Client: This site on the probable molybdopterin adenylyltransferase from Methanocaldococcus jannaschii combines a strand that offers backbone hydrogen bonds with helices bearing both greasy and charged side chains. How does an 85-residue minibinder satisfy them together?

The target: MHKRIKNIKYAVVTVSDSRYNDLIKGKEVDDKSGKLLKKELNAKVYTIIPDNKNMIKGIVEHIVEFFDVDCIVFTGGTGIAERDVTVEALKEIIEKELDGFKIIFQKLSYEEVGFSAMLSRAMAGIYKGKIIYALPGSVNACRTALKIIKEETGHILGHLREG

The starting binder: GPDKVVIDVQTRAGKLLDTKSFPSAGEYEKDADEARKVVVEYADKHNLKPVIITVPQEDGRNAYKFIAFKVKTDDKLRFVFDFPN

A model of the two together, with the target as the first chain:
């Protein structure tokens, strides 16, 4: 029986060209999904980056190196459009994928939006002892994922640290 | 004495490359916004992409960290943000 880790420290990363551009210009940024995750996870780190593979990989390395977090949660860039590169970028660094997260997320998403759930490419995986989640950019998708993340992240961390 | 915000521009390894400064407005959020402008201008001049990292504090305020990336590599600069007391 593995301990469930408590008091999990999260980083939240929003991936969005438009929100990133607004932020660096000093405009008001309406990042509903990122702010929902930040609040619900009591995030220790919050940032917005553009839809760029090198910056997605680079922010993971930066957070792992300079911040004391257990888990990184991405929102945005998980669709099927050419500019949607979050999943592709993370697959280049993930050591083990948690396929069960995708299956459970898709099941819950189907119950909420029906067949449109198949357009989602949510994923989770392990990198350097941390859990990385990649979520769709909508508020509703983030609420659905939070049910899973809040319930199971501590359990997954327990397995990682005791094995 | 002079109340200035000093921004040290460093490599990832901590080597000092440049220093920028501006007069403090005496308010953290205003100084952070001016630092954003300085960092964005510096990053644009050097063909880098800036990133603003928010670190929420227990007292409800934010701390900010600034970095800038070379888009084609994982090289990055750090902007060490310092407030006068």
């Amino acid at each position: 029986m593995h301990k469930r880790i408590k008091n999990i420290k999260y980083a939240v990363v929003t991936v969005s060209d438009s929100r990133y551009n607004d932020l660096i210009k000093g405009k008001e940024v309406d990042d509903k999904s990122g702010k929902l995750l930040k609040k619900e996870l009591n995030a220790k780190v919050y940032t917005i980056i553009p839809d760029n593979k090198n910056m997605i990989k680079g922010i993971v390395e930066h957070i792992v190196e300079f911040f004391d977090v257990d888990c990184i949660v991405f929102t945005g860039g998980t669709g099927i459009a050419e500019r949607d590169v979050t999943v592709e970028a993370l697959k280049e660094i993930i050591e083990k994928e948690l396929d069960g997260f995708k299956i459970i997320f898709q099941k819950l998403s189907y119950e909420e939006v029906g067949f449109s759930a198949m357009l989602s490419r949510a994923m989770a995986g392990i990198y350097k002892g941390k859990i990385i989640y990649a979520l769709p950019g909508s508020v509703n998708a983030c609420r659905t994922a939070l049910k899973i993340i809040k319930e199971e992240t501590g359990h997954i961390l327990g397995h990682l640290r005791e094995g | 004495g002079p109340d200035k915000v000093v921004i040290d521009v460093q490599t990832r390894a901590g080597k000092l490359l440049d220093t920028k400064s501006f007069p403090s407005a005496g308010e953290y959020e205003k100084d952070a916004d001016e630092a954003r402008k300085v960092v964005v201008e510096y990053a644009d001049k050097h063909n880098l992409k800036p990133v603003i990292i928010t670190v929420p504090q227990e007292d409800g305020r934010n701390a900010y960290k600034f970095i800038a990336f070379k888009v084609k590599t994982d090289d990055k600069l750090r902007f060490v943000f310092d407030f006068p007391n």

Consultant: We can compare variants with the baseline, the best design so far. All structures and binding effects here are computed, not measured. Substituted residues are the binder's, and the partners they touch are the target's.

Client: Take R36T with P50L. Helical R36 hydrogen-bonds to the I24 backbone and touches G26; P50, in strand 3, touches I24 and makes a backbone hydrogen bond to Y20.

Consultant: The predicted effect is strongly negative. No reliable bound arrangement emerges, so contacts cannot explain it.

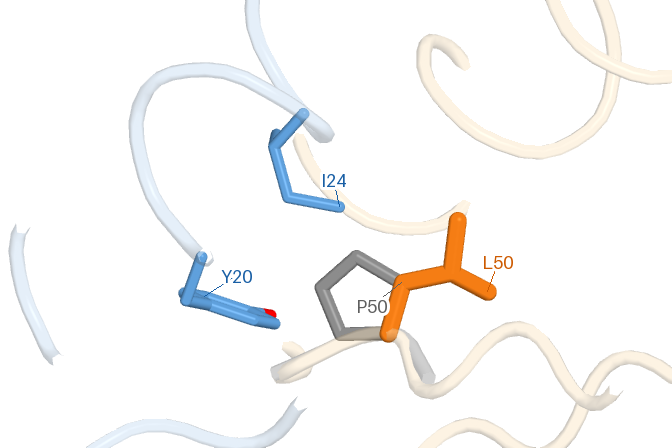
P50L beside target Y20 and I24, with the old side chain gray, the new one orange and target residues blue. Throughout, dashed lines are the polar contacts of just the one model drawn; the text follows the consensus of the predictions, so the two can differ.

Client: What about R12Y and P50F? Loop residue R12 forms a salt bridge with E65, and P50 rests on I24.

Consultant: They are predicted to be very harmful. Y12 meets E61 and H62 instead, F50 keeps proline's contacts, and binder R36 and K72 lose hydrogen bonds. Losing the charge pair or proline's rigidity may be responsible.

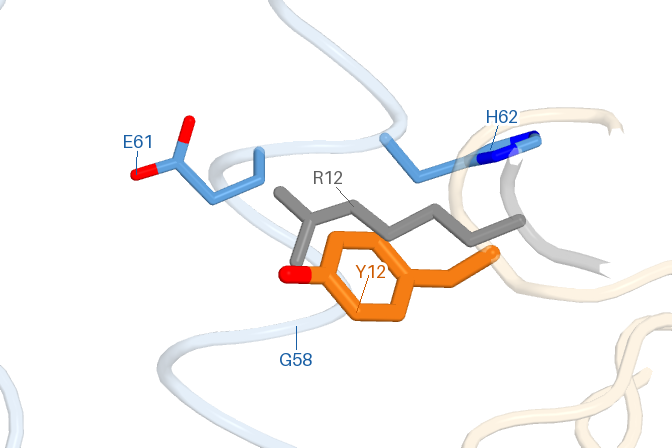
R12Y near target G58, E61 and H62, with the old binder laid onto the new pose.

Client: And V55L with F69Y? V55 touches F67, while F69, in strand 4, covers M55, G58 and I59.

Consultant: This step is predicted to be harmful. L55 adds V45, and Y69 hydrogen-bonds to the G58 and I59 backbone but leaves M55. A hydroxyl may suit that nonpolar patch poorly.

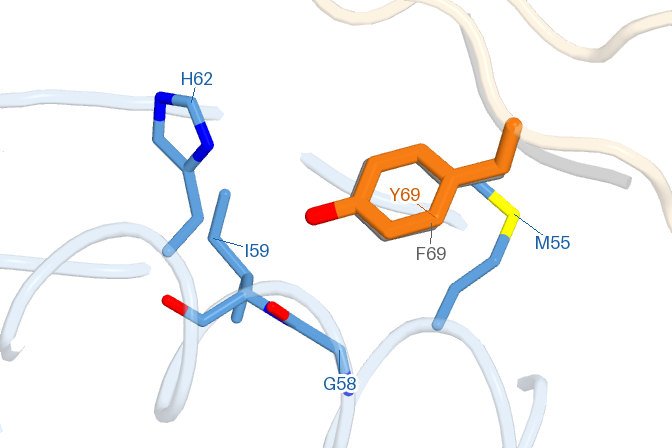
F69Y against target M55, G58, I59 and H62.

Client: Suppose strand 3 takes V55Y and P56Y. V55 lies on F67; P56 only grazes K38 and A43 through V45.

Consultant: The predicted effect is severely negative, with no trustworthy complex to inspect. Two large rings may simply not fit.

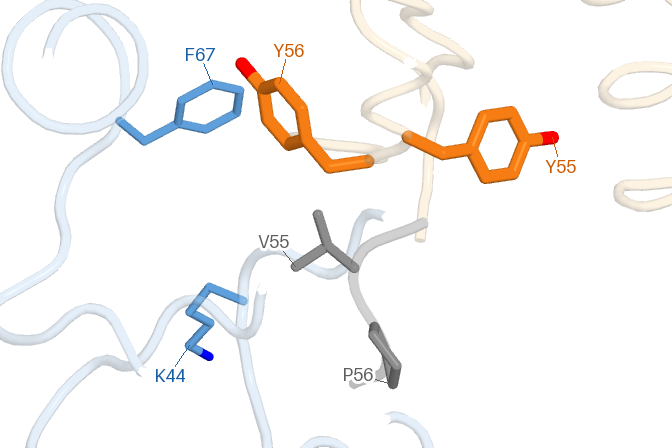
V55Y and P56Y near target K44 and F67, with the old binder superimposed on the new pose.

Client: How about T54I and F69I? T54 pairs backbones with Y46 and leans against it; F69 covers M55, G58 and I59.

Consultant: They are predicted to be slightly helpful, and both join the baseline. I54 keeps threonine's contacts, and I69 retains M55 and G58. Isoleucine, nonpolar and beta-branched, plausibly suits these strand positions, though neither substitution is isolated.

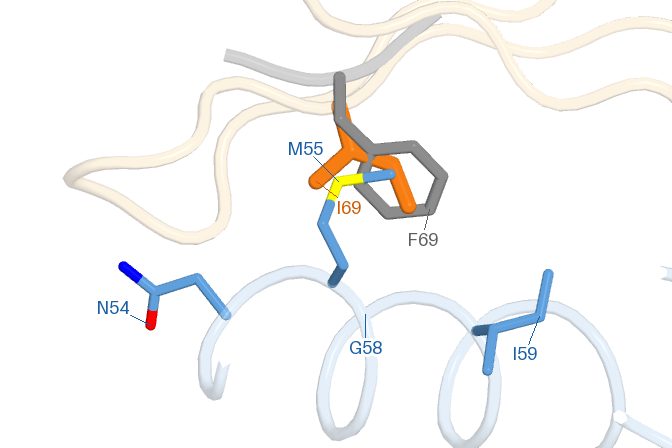
F69I beside target N54, M55, G58 and I59.

Client: What of V40F with K49H? Helical V40 touches I24, and K49, in strand 3, now touches Y20 and M55.

Consultant: The predicted effect is large and negative. F40 keeps I24, H49 keeps only M55, and binder R36 and I52 lose packing on G26 and I24 respectively. Phenylalanine may crowd that corner.

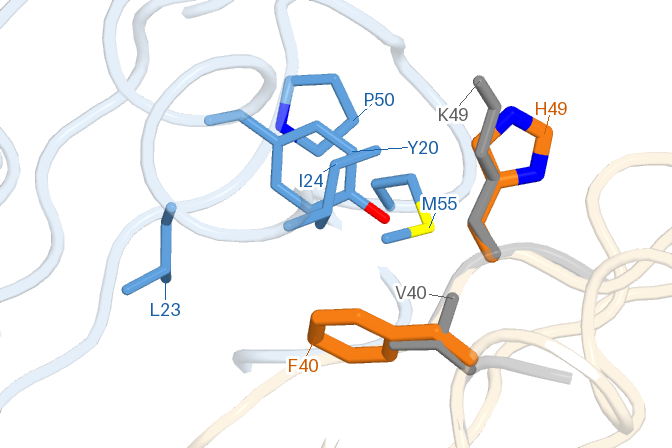
V40F and K49H with target Y20, L23, I24 and M55.

Client: Consider V51I and K76I. V51 sits on I49; K76, in strand 5, skims G58, E61 and H62.

Consultant: This step is predicted to be harmless but no better, so the baseline stays. I51 adds M55 and I59, and I76 settles on G58. Extra contacts need not bring a gain.

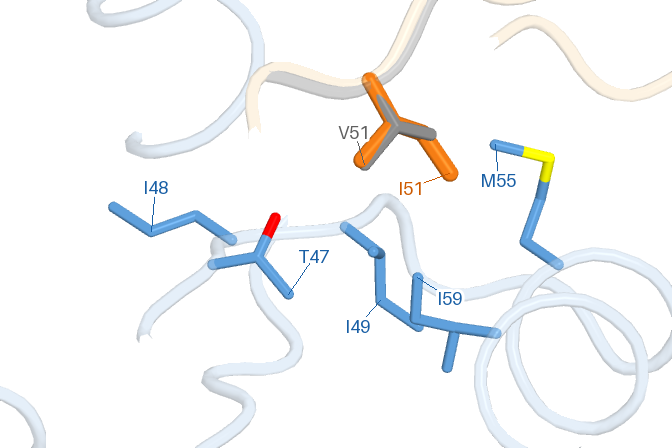
V51I among target T47, I49, M55 and I59.

Client: And I54L with I69M? I54 pairs with Y46, and I69 touches M55 and G58.

Consultant: Together they are predicted to be harmful. L54 preserves the pairing, but M69 loses M55, and binder V55 leaves F67. Both substitutions remove beta-branching, suggesting that shape matters beyond greasiness.

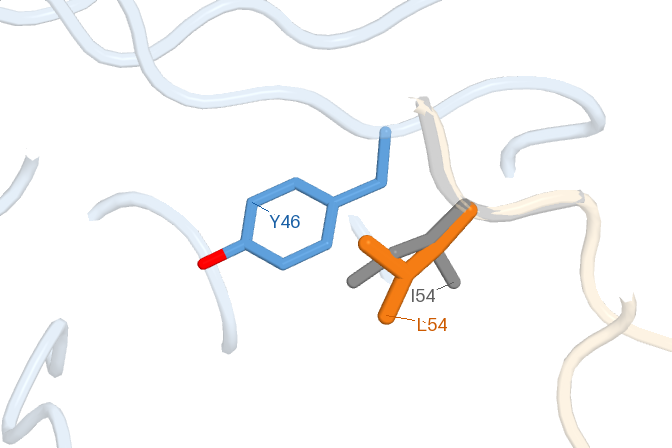
I54L beside target Y46.

Client: What happens with I53T and I67H? These strand isoleucines touch F67 and H62 respectively.

Consultant: The predicted effect is negative. Both partners remain, but binder V51 loses I49 and I69 loses G58. Burying more polar side chains probably carries a cost for shedding water.

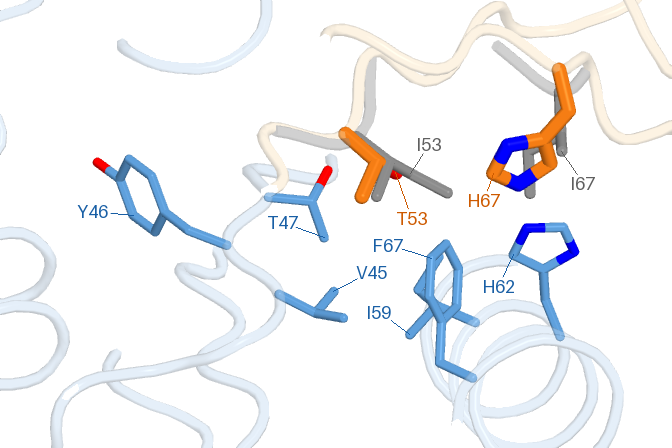
I53T and I67H near target T47, I59, H62 and F67.

Client: Now pair P50F with V71Q. P50 contacts Y20 and I24; loop residue V71 makes a backbone hydrogen bond to N54.

Consultant: That is predicted to be harmful. Those contacts all survive, so they explain little. Every replacement of P50 fares badly, hinting that its rigid ring matters, although it never changes alone.

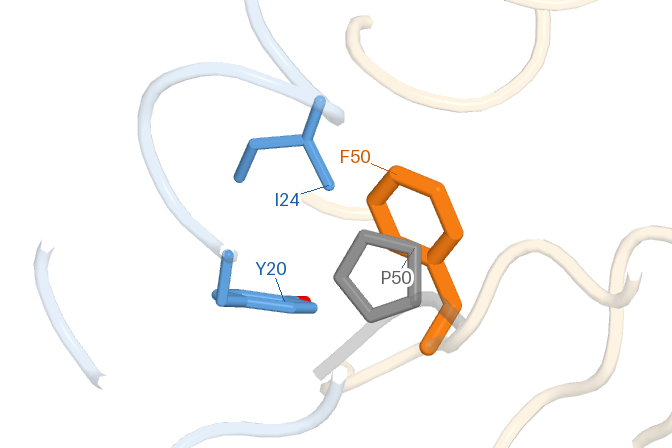
P50F next to target Y20 and I24.

Client: How do R36D and R78L fare? R36 holds the I24 backbone and touches G26; R78, in strand 5, lies across H62 and F66.

Consultant: The predicted effect is strongly negative. D36 has no lasting target contact, and L78 keeps only F66. Aspartate is short and cannot donate arginine's hydrogen bond, which likely contributes.

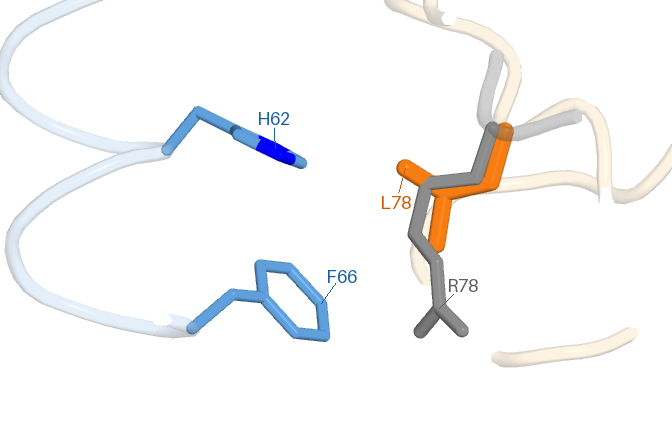
R78L beside target H62 and F66.

Client: What about I52V and K76V? I52 touches L23 and I24, with a backbone hydrogen bond to T47; K76 skims G58, E61 and H62.

Consultant: This step is predicted to be helpful and becomes the baseline. V52 keeps L23 and T47 but releases I24, V76 only grazes the target, and binder R12 gains F66. Compact, strand-favoring valines may seat the sheet better.

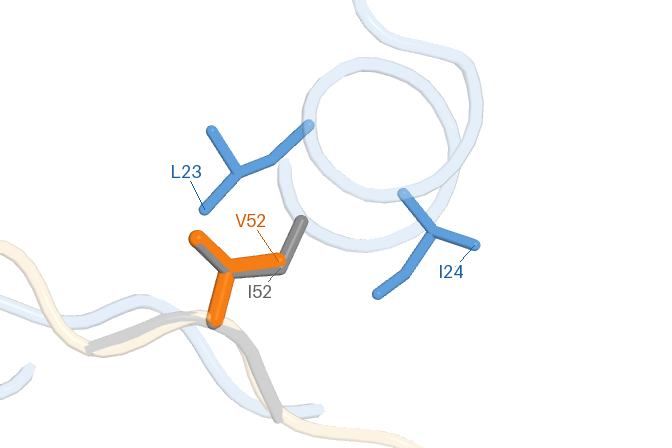
I52V against target L23 and I24.

Client: And V52Y with V76L? V52 contacts L23 and T47, while V76 brushes G58 and H62.

Consultant: Here the predicted effect is negative. Both keep their partners, while binder R12 trades F66 for E61. The contacts give no clear cause; added bulk or lost beta-branching could matter.

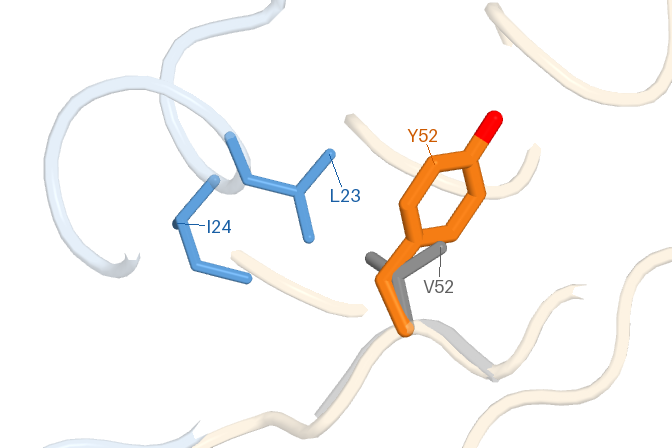
V52Y against target L23 and I24.

Client: Take K70D and V71P. K70, in strand 4, hardly reaches N54, to which V71 makes its backbone hydrogen bond.

Consultant: The predicted effect is positive, and both carry forward. Their contacts are unchanged, but binder I69 gains I59. Proline may stiffen the loop usefully, though the charge reversal could also contribute.

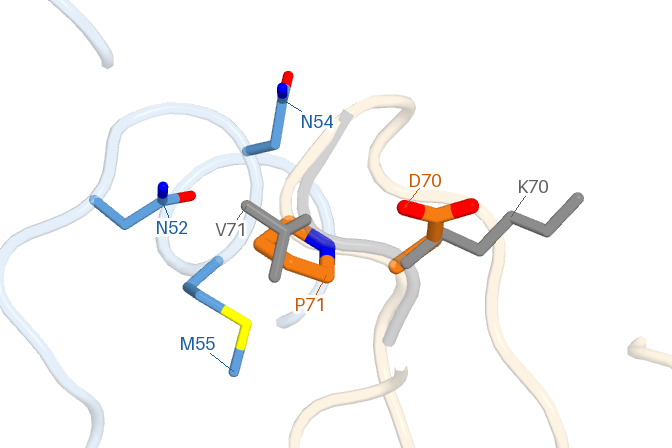
K70D and V71P near target N52, N54 and M55.

Client: What of K65T with R78M? K65, in strand 4, rests on F67, and R78 on H62 and F66.

Consultant: They are predicted to be neutral and are not kept. T65 largely withdraws from F67, while M78 keeps both partners. Arginine's charge therefore seems dispensable there.

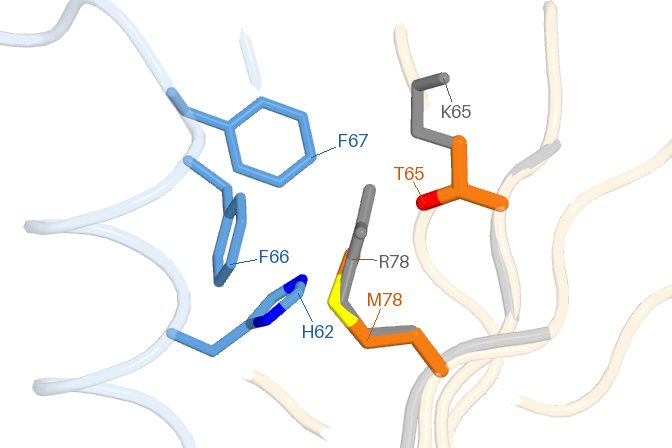
K65T and R78M with target H62, F66 and F67.

Client: And K65F with P71D? K65 touches F67, and P71 has the backbone hydrogen bond to N54.

Consultant: The predicted effect is negligible, so the baseline stands. F65 keeps F67, while D71 keeps N54 and adds N52 and M55. Both positions appear tolerant, unless opposing effects cancel.

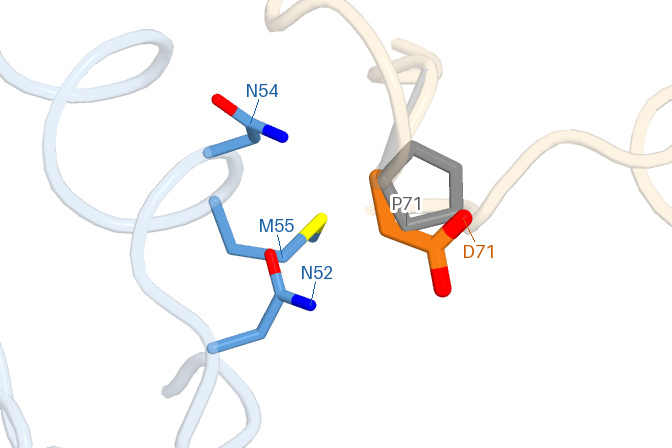
P71D beside target N52, N54 and M55.

Client: Which design comes out best overall?

Consultant: The one carrying I52V, T54I, F69I, K70D, V71P and K76V. It is predicted to be far better than the start, with a confidently modelled interface.

Its sequence: GPDKVVIDVQTRAGKLLDTKSFPSAGEYEKDADEARKVVVEYADKHNLKPVVIIVPQEDGRNAYKFIAIDPKTDDVLRFVFDFPN

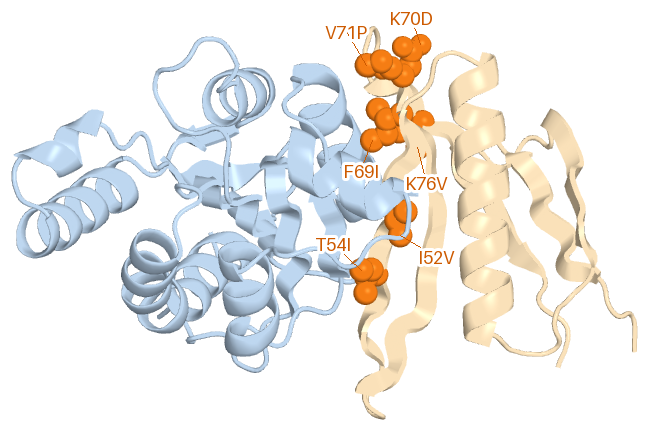
The whole final complex, target pale blue and binder pale orange, with side chains that differ from the start as orange spheres.

Client: So what does this target want from a binder?

Consultant: The predictions favor a binder strand that hydrogen-bonds through its backbone to target Y20, Y46 and T47, with proline at 50 and nonpolar, beta-branched residues from 51 to 55, notably valine at 52. Alongside it, they favor binder I67 on target H62, and I69 on M55, G58 and I59. Around that core, the preferred design keeps R36 and compact V40 against target I24, K49 on M55, R12 paired with E65, a long side chain at 78 over H62 and F66, and a loop bonding to N54.

They disfavor aromatic bulk at binder positions 40, 50, 52 and 55, polar groups at 53, 67 and 69, and aspartate at 36. Because the substitutions come in pairs, each single-position preference remains an inference.